# Mutating a helical minibinder against GroES

The starting design was a 63-residue minibinder that laid its first two helices across strands, loops and a short helix of GroES, a co-chaperonin from flowering plants (Mesangiospermae). All structures and binding effects described here were predicted by computation, and none was measured.

Target sequence: MAKRLIPSFNRVLIEKIVPPSKTNSGILLPGSTTKLNSGKVVAVGPGGRDRDGKLIPVSVKEGDNVLLPEFGGTEVKLGDKEYHLYRDEDILGTLHD

Starting binder sequence: SRDAEILLIARVLLDRAEQAHPRILRNAIRYLRRLAREASPEARAIVNETRRRIERRLRRLEQ

Here is the predicted structure of the unmutated complex.
Amino acid sequence: MAKRLIPSFNRVLIEKIVPPSKTNSGILLPGSTTKLNSGKVVAVGPGGRDRDGKLIPVSVKEGDNVLLPEFGGTEVKLGDKEYHLYRDEDILGTLHD
Amino acid sequence: SRDAEILLIARVLLDRAEQAHPRILRNAIRYLRRLAREASPEARAIVNETRRRIERRLRRLEQ
């Protein structure tokens, strides 16, 4: 089967959501779109360790939709798909349908 | 404007804070502190109030 990247430590693998190319509402206000990134969690690492060595699992799981900072993340290409590695501490929120 | 973008981000983070994991709340708080430094004084006040609301929620979850 296809290879799967498993992030290390407190990192998470994200498939960023491509913003819609156009709105169907017909009216766009200047500067109205938030500049936060969002994406779907594809894989999670085992977590980080605190100063006592205790394993602290990441705060999200595969399949979660998350909000991400305007900047950051490390691009990773797997085949013809583009993913991004973020740290658990970079995740700003979860999205629900 | 940048202030408008910052205030929109703050609103989104506050809306998502209700169901967020405590560590996600901590991440959002740190991000809002950074945005406050970029904001004008009027927007900064709103951003800081938003951050404090999220901090209060975090304290409730940690009890």

Binder helix 1 ran from target T34, K35 and L36 past L67 to H96. Helix 2 covered target I91, L92 and G93 and made polar contacts with the acidic target pair D88 and E89. Each candidate was made from the best design so far, called the template, and compared with it. Residues belong to the binder unless marked as the target's.

1. L13I+R23H changed a leucine resting on target L92 and an arginine that touched target I56, hydrogen-bonded to the P57 backbone and paired with D88. The modelled interface deteriorated. The binder shifted, with I13 still on target L92 but H23 only grazing target I56 and E89. Losing the salt bridge was a plausible cause.

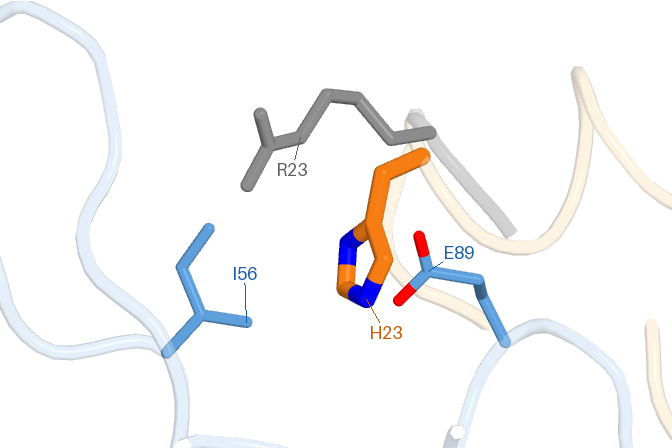
R23H near target I56 and E89, with the old binder laid onto the new pose (old side chain gray, new orange, target blue). In every panel, a dashed line is a polar contact in that particular model; the discussion ignores those that don't recur across predictions.

2. R2Y+R23E+R30K replaced three arginines, which had engaged target E70, D88 and the E89 backbone, respectively. The combination was expected to hurt badly. In an altered pose, Y2 lay on target K35, K30 had no steady partner, and E23 sat beside target E89, where the like charges probably repelled each other.

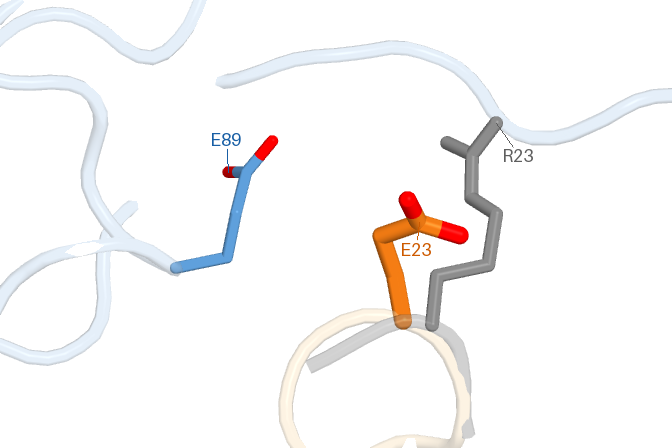
R23E beside target E89, with the old binder laid onto the new pose.

3. R2E+L8I+R16A altered the salt bridge to target E70, a leucine on target T34, and an arginine lying across target L67 and L95. The modelled interface improved, and this became the template. E2 had no steady partner, I8 and A16 made only glancing contacts, and E5 lost its salt bridge to target K35. However, V12 now settled against target L29, L36 and L67, and E5 no longer sat close to target E70. Removing the bulky R16 may have let helix 1 seat better, though no mutation was tested alone.

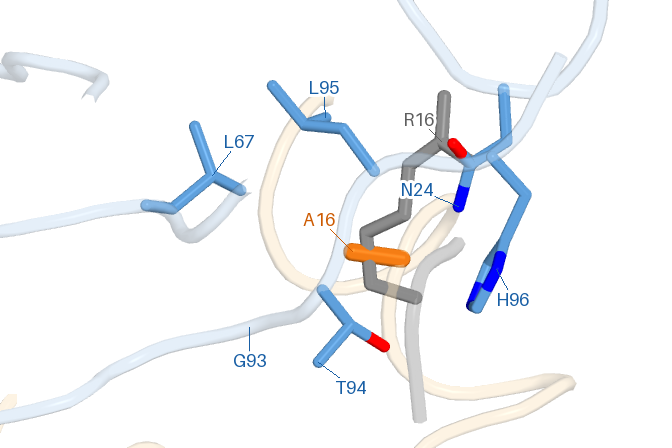
R16A among target N24, L67, G93, T94, L95 and H96.

4. I8P+A16N+H21Y changed the two lightly engaged residues just introduced and a histidine on target S59. This set was expected to hurt. N16 reached target L67 and E5 regained its salt bridge, but Y21 only skimmed target S59, V12 left target L29, and D15 lost a hydrogen bond to target S25. Proline, lacking a backbone NH, may have distorted helix 1.

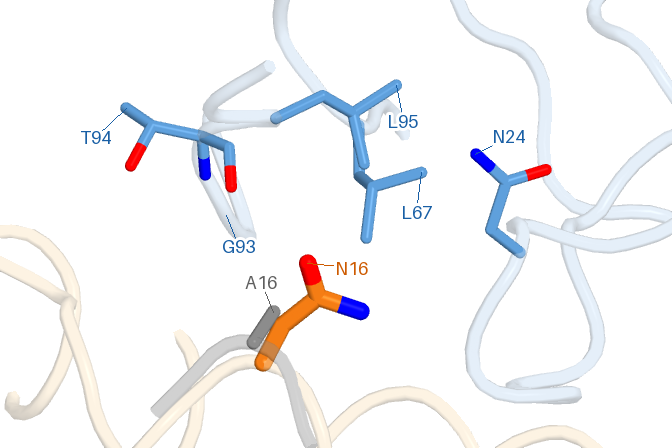
A16N with target N24, L67, G93, T94 and L95.

5. R11M+R23K replaced an arginine that brushed target I27 and the one contacting target I56, P57, S59 and D88. The pair was expected to help and was carried into the template. M11 nestled against target T23 and I27, while K23 gave up the backbone hydrogen bond but kept the packing and salt bridge. Methionine's flexible, nonpolar chain probably suited the isoleucine on that target loop better than arginine had.

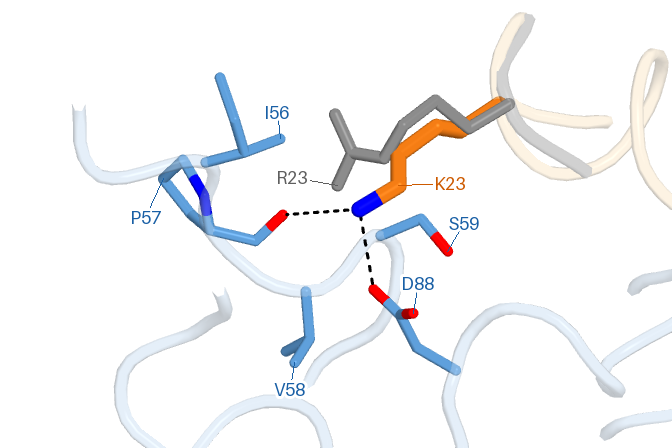
R23K with target I56, P57, V58, S59 and D88.

6. V12H+H21T+L35D changed the valine among target L29, L36 and L67, the histidine on target S59, and a leucine without steady target contact. The modelled interface deteriorated sharply, leaving no reliable pose. Histidine likely fitted poorly among three leucines, and aspartate at 35 may have destabilized the binder's own helix.

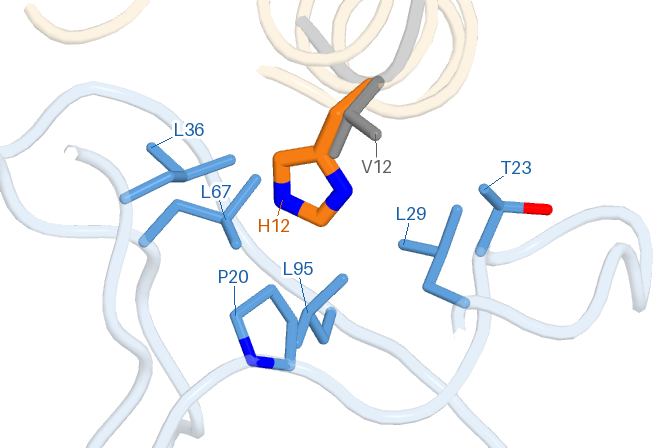
V12H laid onto the template's pose, near target L29, L36 and L67.

7. I8R+M11L+Y31L altered a light contact with target L29 and T33, the methionine on target T23 and I27, and a tyrosine against target P69, F71 and L92. These mutations were expected to hurt greatly, and the binder could not be placed with confidence. Leucine may have been too short to span the surface the aromatic ring had covered.

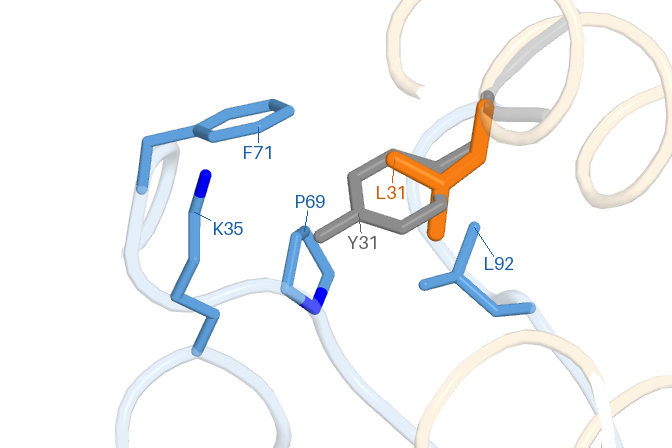
Y31L laid onto the template's pose, with target K35, P69, F71 and L92.

8. E5W+V12Y+A20N replaced a glutamate hydrogen-bonded to the backbone of target T34 and K35, the valine in the leucine cluster, and an alanine just reaching target T94. A large deterioration of the modelled interface followed, with no dependable pose. Tryptophan could not accept those hydrogen bonds, and tyrosine was probably too big for the valine's niche.

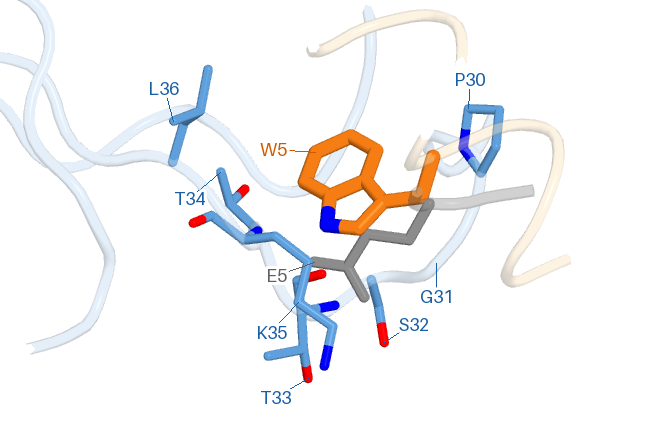
E5W beside the target stretch from P30 to L36.

9. V12A+A16K+K23L changed the same valine, the alanine near target L67 and G93, and the lysine paired with target D88. The modelled interface deteriorated severely, and the placement became uncertain. Less nonpolar surface at 12, renewed bulk at 16 and the missing charge at 23 could each have contributed.

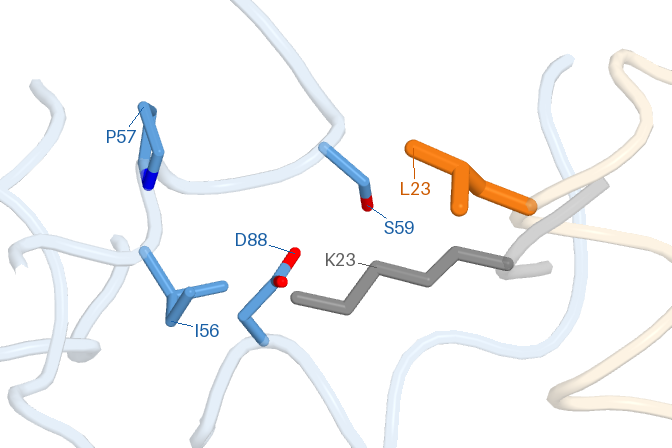
K23L with target I56, P57, S59 and D88.

10. K23L+I24Y+E38D altered the salt-bridge partners of target D88 and K35, plus an isoleucine seated on target S59, I91, L92 and G93. The trio was expected to hurt substantially. Both salt bridges vanished. Y24 gained target V60 and a hydrogen bond to the S59 backbone but left target L92 and G93, and its new contacts apparently could not offset the losses.

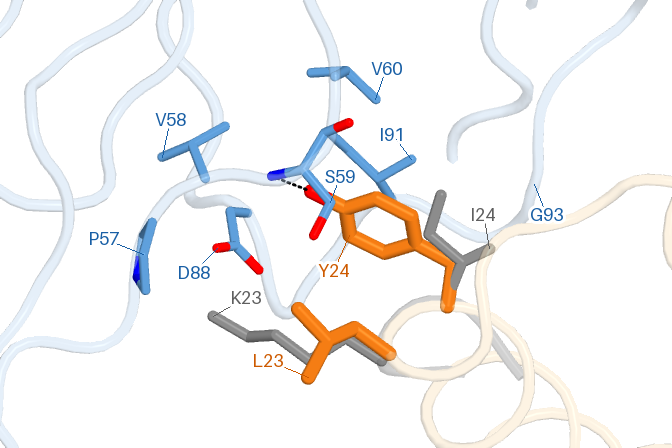
I24Y+K23L near target S59, V60, D88, I91 and G93.

11. D15L+R30K replaced an aspartate hydrogen-bonded to target N24 and S25 and the arginine bonded to the target E89 backbone. The modelled interface deteriorated markedly. L15 leaned on target I27 without those bonds, and K30 again found no lasting partner. Nonpolar packing seemed a poor substitute for the aspartate's bonds, and positive charge alone did not reproduce the arginine's contact.

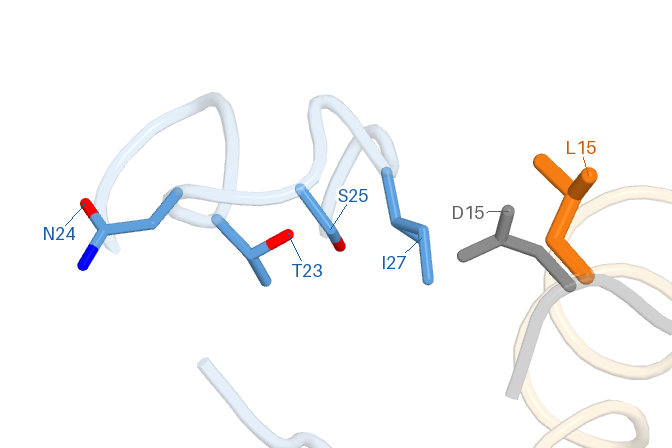
D15L with target T23, N24, S25 and I27.

12. A16L+Q19H+N27R changed the small residue near target L67, a glutamine on target H96, and an asparagine hydrogen-bonded to the backbone of target D88, E89 and I91. This was expected to hurt heavily, and no trustworthy pose emerged. Backbone groups allow little adjustment, so arginine was probably too long to take over the asparagine's bonds.

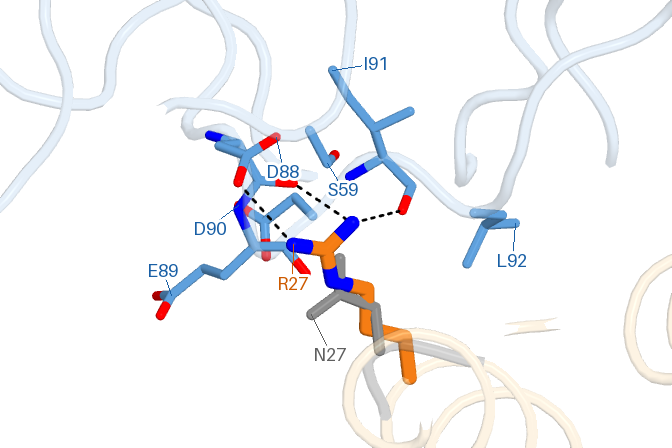
N27R with target S59 and the stretch from D88 to L92.

13. D15Y+A16H+K23M altered the aspartate holding target N24 and S25, its neighboring alanine near target L67, and the lysine on target D88. Here the modelled interface deteriorated greatly. H16 bonded to the target L28 backbone and touched target L67 and L95, while V12 traded target L67 for L28. Y15 rested on target I27, and M23 made only faint contacts. The lost polar interactions at 15 and 23 likely outweighed the additions.

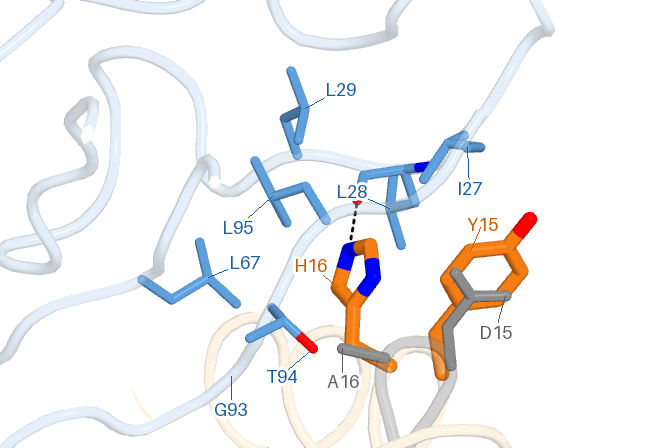
A16H+D15Y near target I27, L28, L67 and L95.

14. N27D+R34Q replaced the backbone-binding asparagine and an arginine lying on target F71. The pair was expected to hurt severely, and the binder had no convincing placement. Aspartate matches asparagine in size but lacks its hydrogen-bond donor, and its charge would probably be unwelcome beside target D88 and E89. R34Q may have shared the blame.

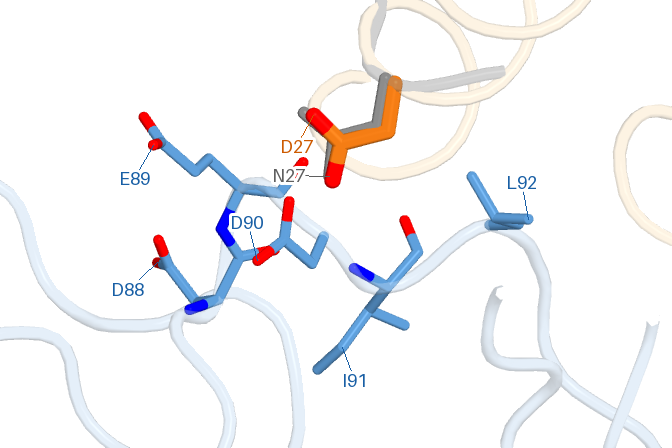
N27D laid onto the template's pose, beside target D88 through L92.

15. D15E+Q19H+K23R lengthened the aspartate on target N24 and S25, changed the glutamine on target H96, and restored arginine opposite target D88. The modelled interface deteriorated. R23 regained the target P57 backbone bond and H19 stayed on target H96. E15 still hydrogen-bonded to target S25 but lost both backbone bonds, suggesting that one extra methylene spoiled the fit to this loop.

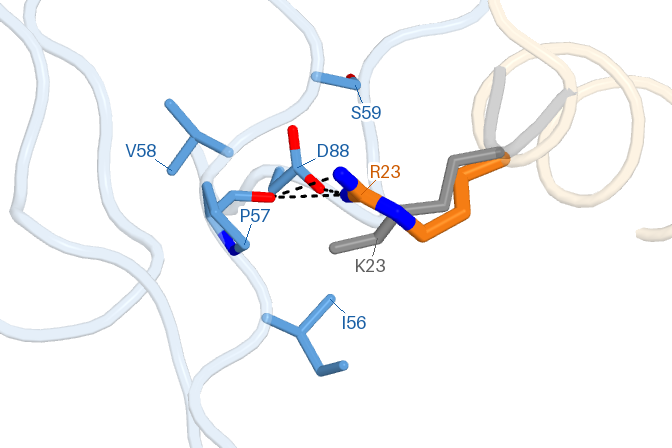
K23R with target I56, P57, V58, S59 and D88.

16. A28F+E38L changed an alanine in slight contact with target L92 and the glutamate paired with target K35. Together they were expected to hurt badly. With no reliable pose, contacts could not explain the result, but a phenyl ring may have propped helix 2 off the surface, and leucine could not form the salt bridge.

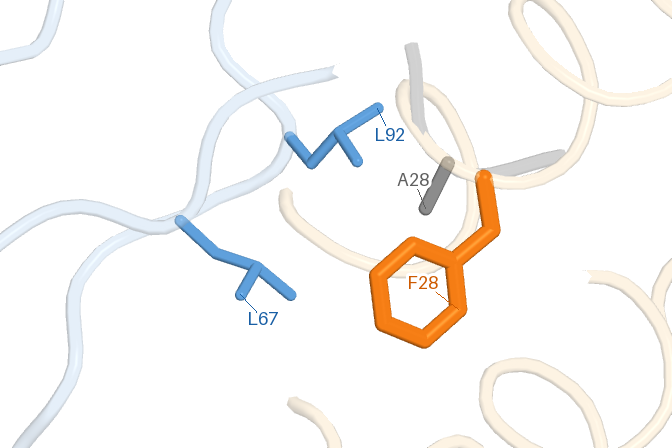
A28F with target L67 and L92.

17. I9N+D15T replaced an isoleucine on target K35 and L36 and the loop-binding aspartate. The modelled interface deteriorated steeply. N9 kept only target L36, T15 had no steady contact, and V12 slipped off target L29. Some packing appeared elsewhere, including L13 on target L67, but it apparently did not make up for releasing the loop.

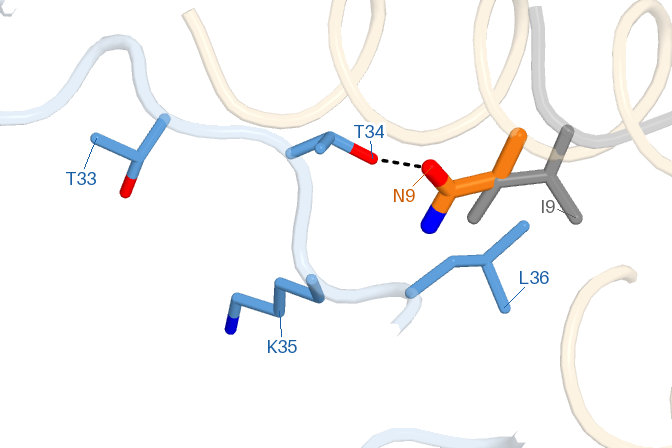
I9N with target T33, T34, K35 and L36.

18. N27I+R34Y+E38A altered the asparagine on the target backbone, the arginine on target F71 and the glutamate paired with target K35. This candidate's mutations were expected to hurt greatly, and its pose was unresolved. Isoleucine and alanine have no polar side-chain groups, so helix 2 presumably lost two anchors at once.

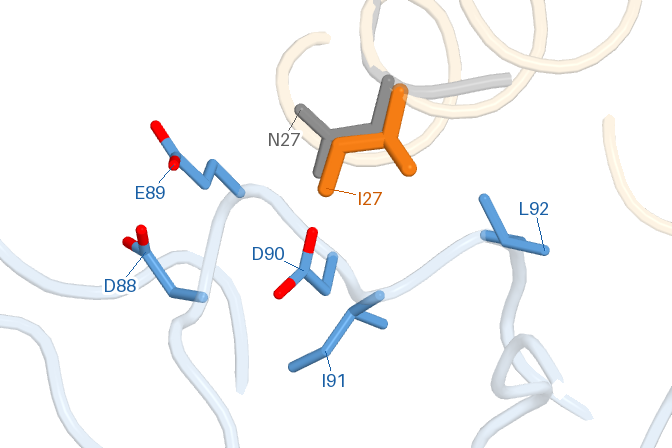
N27I laid onto the template's pose, beside target D88 through L92.

The best design was candidate 5, which carried R2E+L8I+R11M+R16A+R23K relative to the start. Its modelled interface was greatly improved and was predicted with confidence.

Final binder sequence: SEDAEILIIAMVLLDAAEQAHPKILRNAIRYLRRLAREASPEARAIVNETRRRIERRLRRLEQ

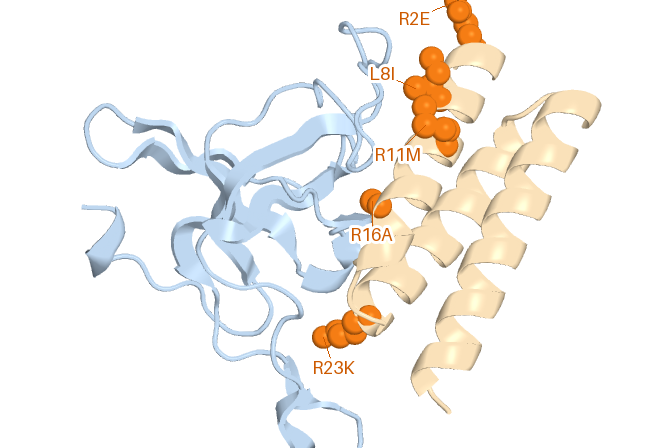
The final complex, with the target pale blue, the binder pale orange and side chains that differ from the start as orange spheres.

Because mutations always came in groups, the preferences at single positions are inferences. On helix 1, the predictions favored nonpolar side chains of fitting size: I9 on target K35 and L36, M11 on target T23 and I27, V12 among target L29, L36 and L67, and L13 on target L92, with a small alanine at 16. Two acids completed this face by binding the target backbone, E5 at target T34 and K35, and the short D15 at target N24 and S25.

On helix 2, they favored a positive charge at 23 facing target D88, isoleucine at 24 over target I91 to G93, and asparagine at 27 and arginine at 30 to bond with the backbone around target E89. The aromatic Y31 and the long R34 covered target F71, and E38 reached target K35. The predictions argued against acids at 23 or 27, bulk at 12, 16, 24 or 28, and trading hydrogen bonds or salt bridges for extra packing. Even the conservative D15E, R30K and E38D lost modelled contacts, so reach and geometry appeared to matter alongside charge.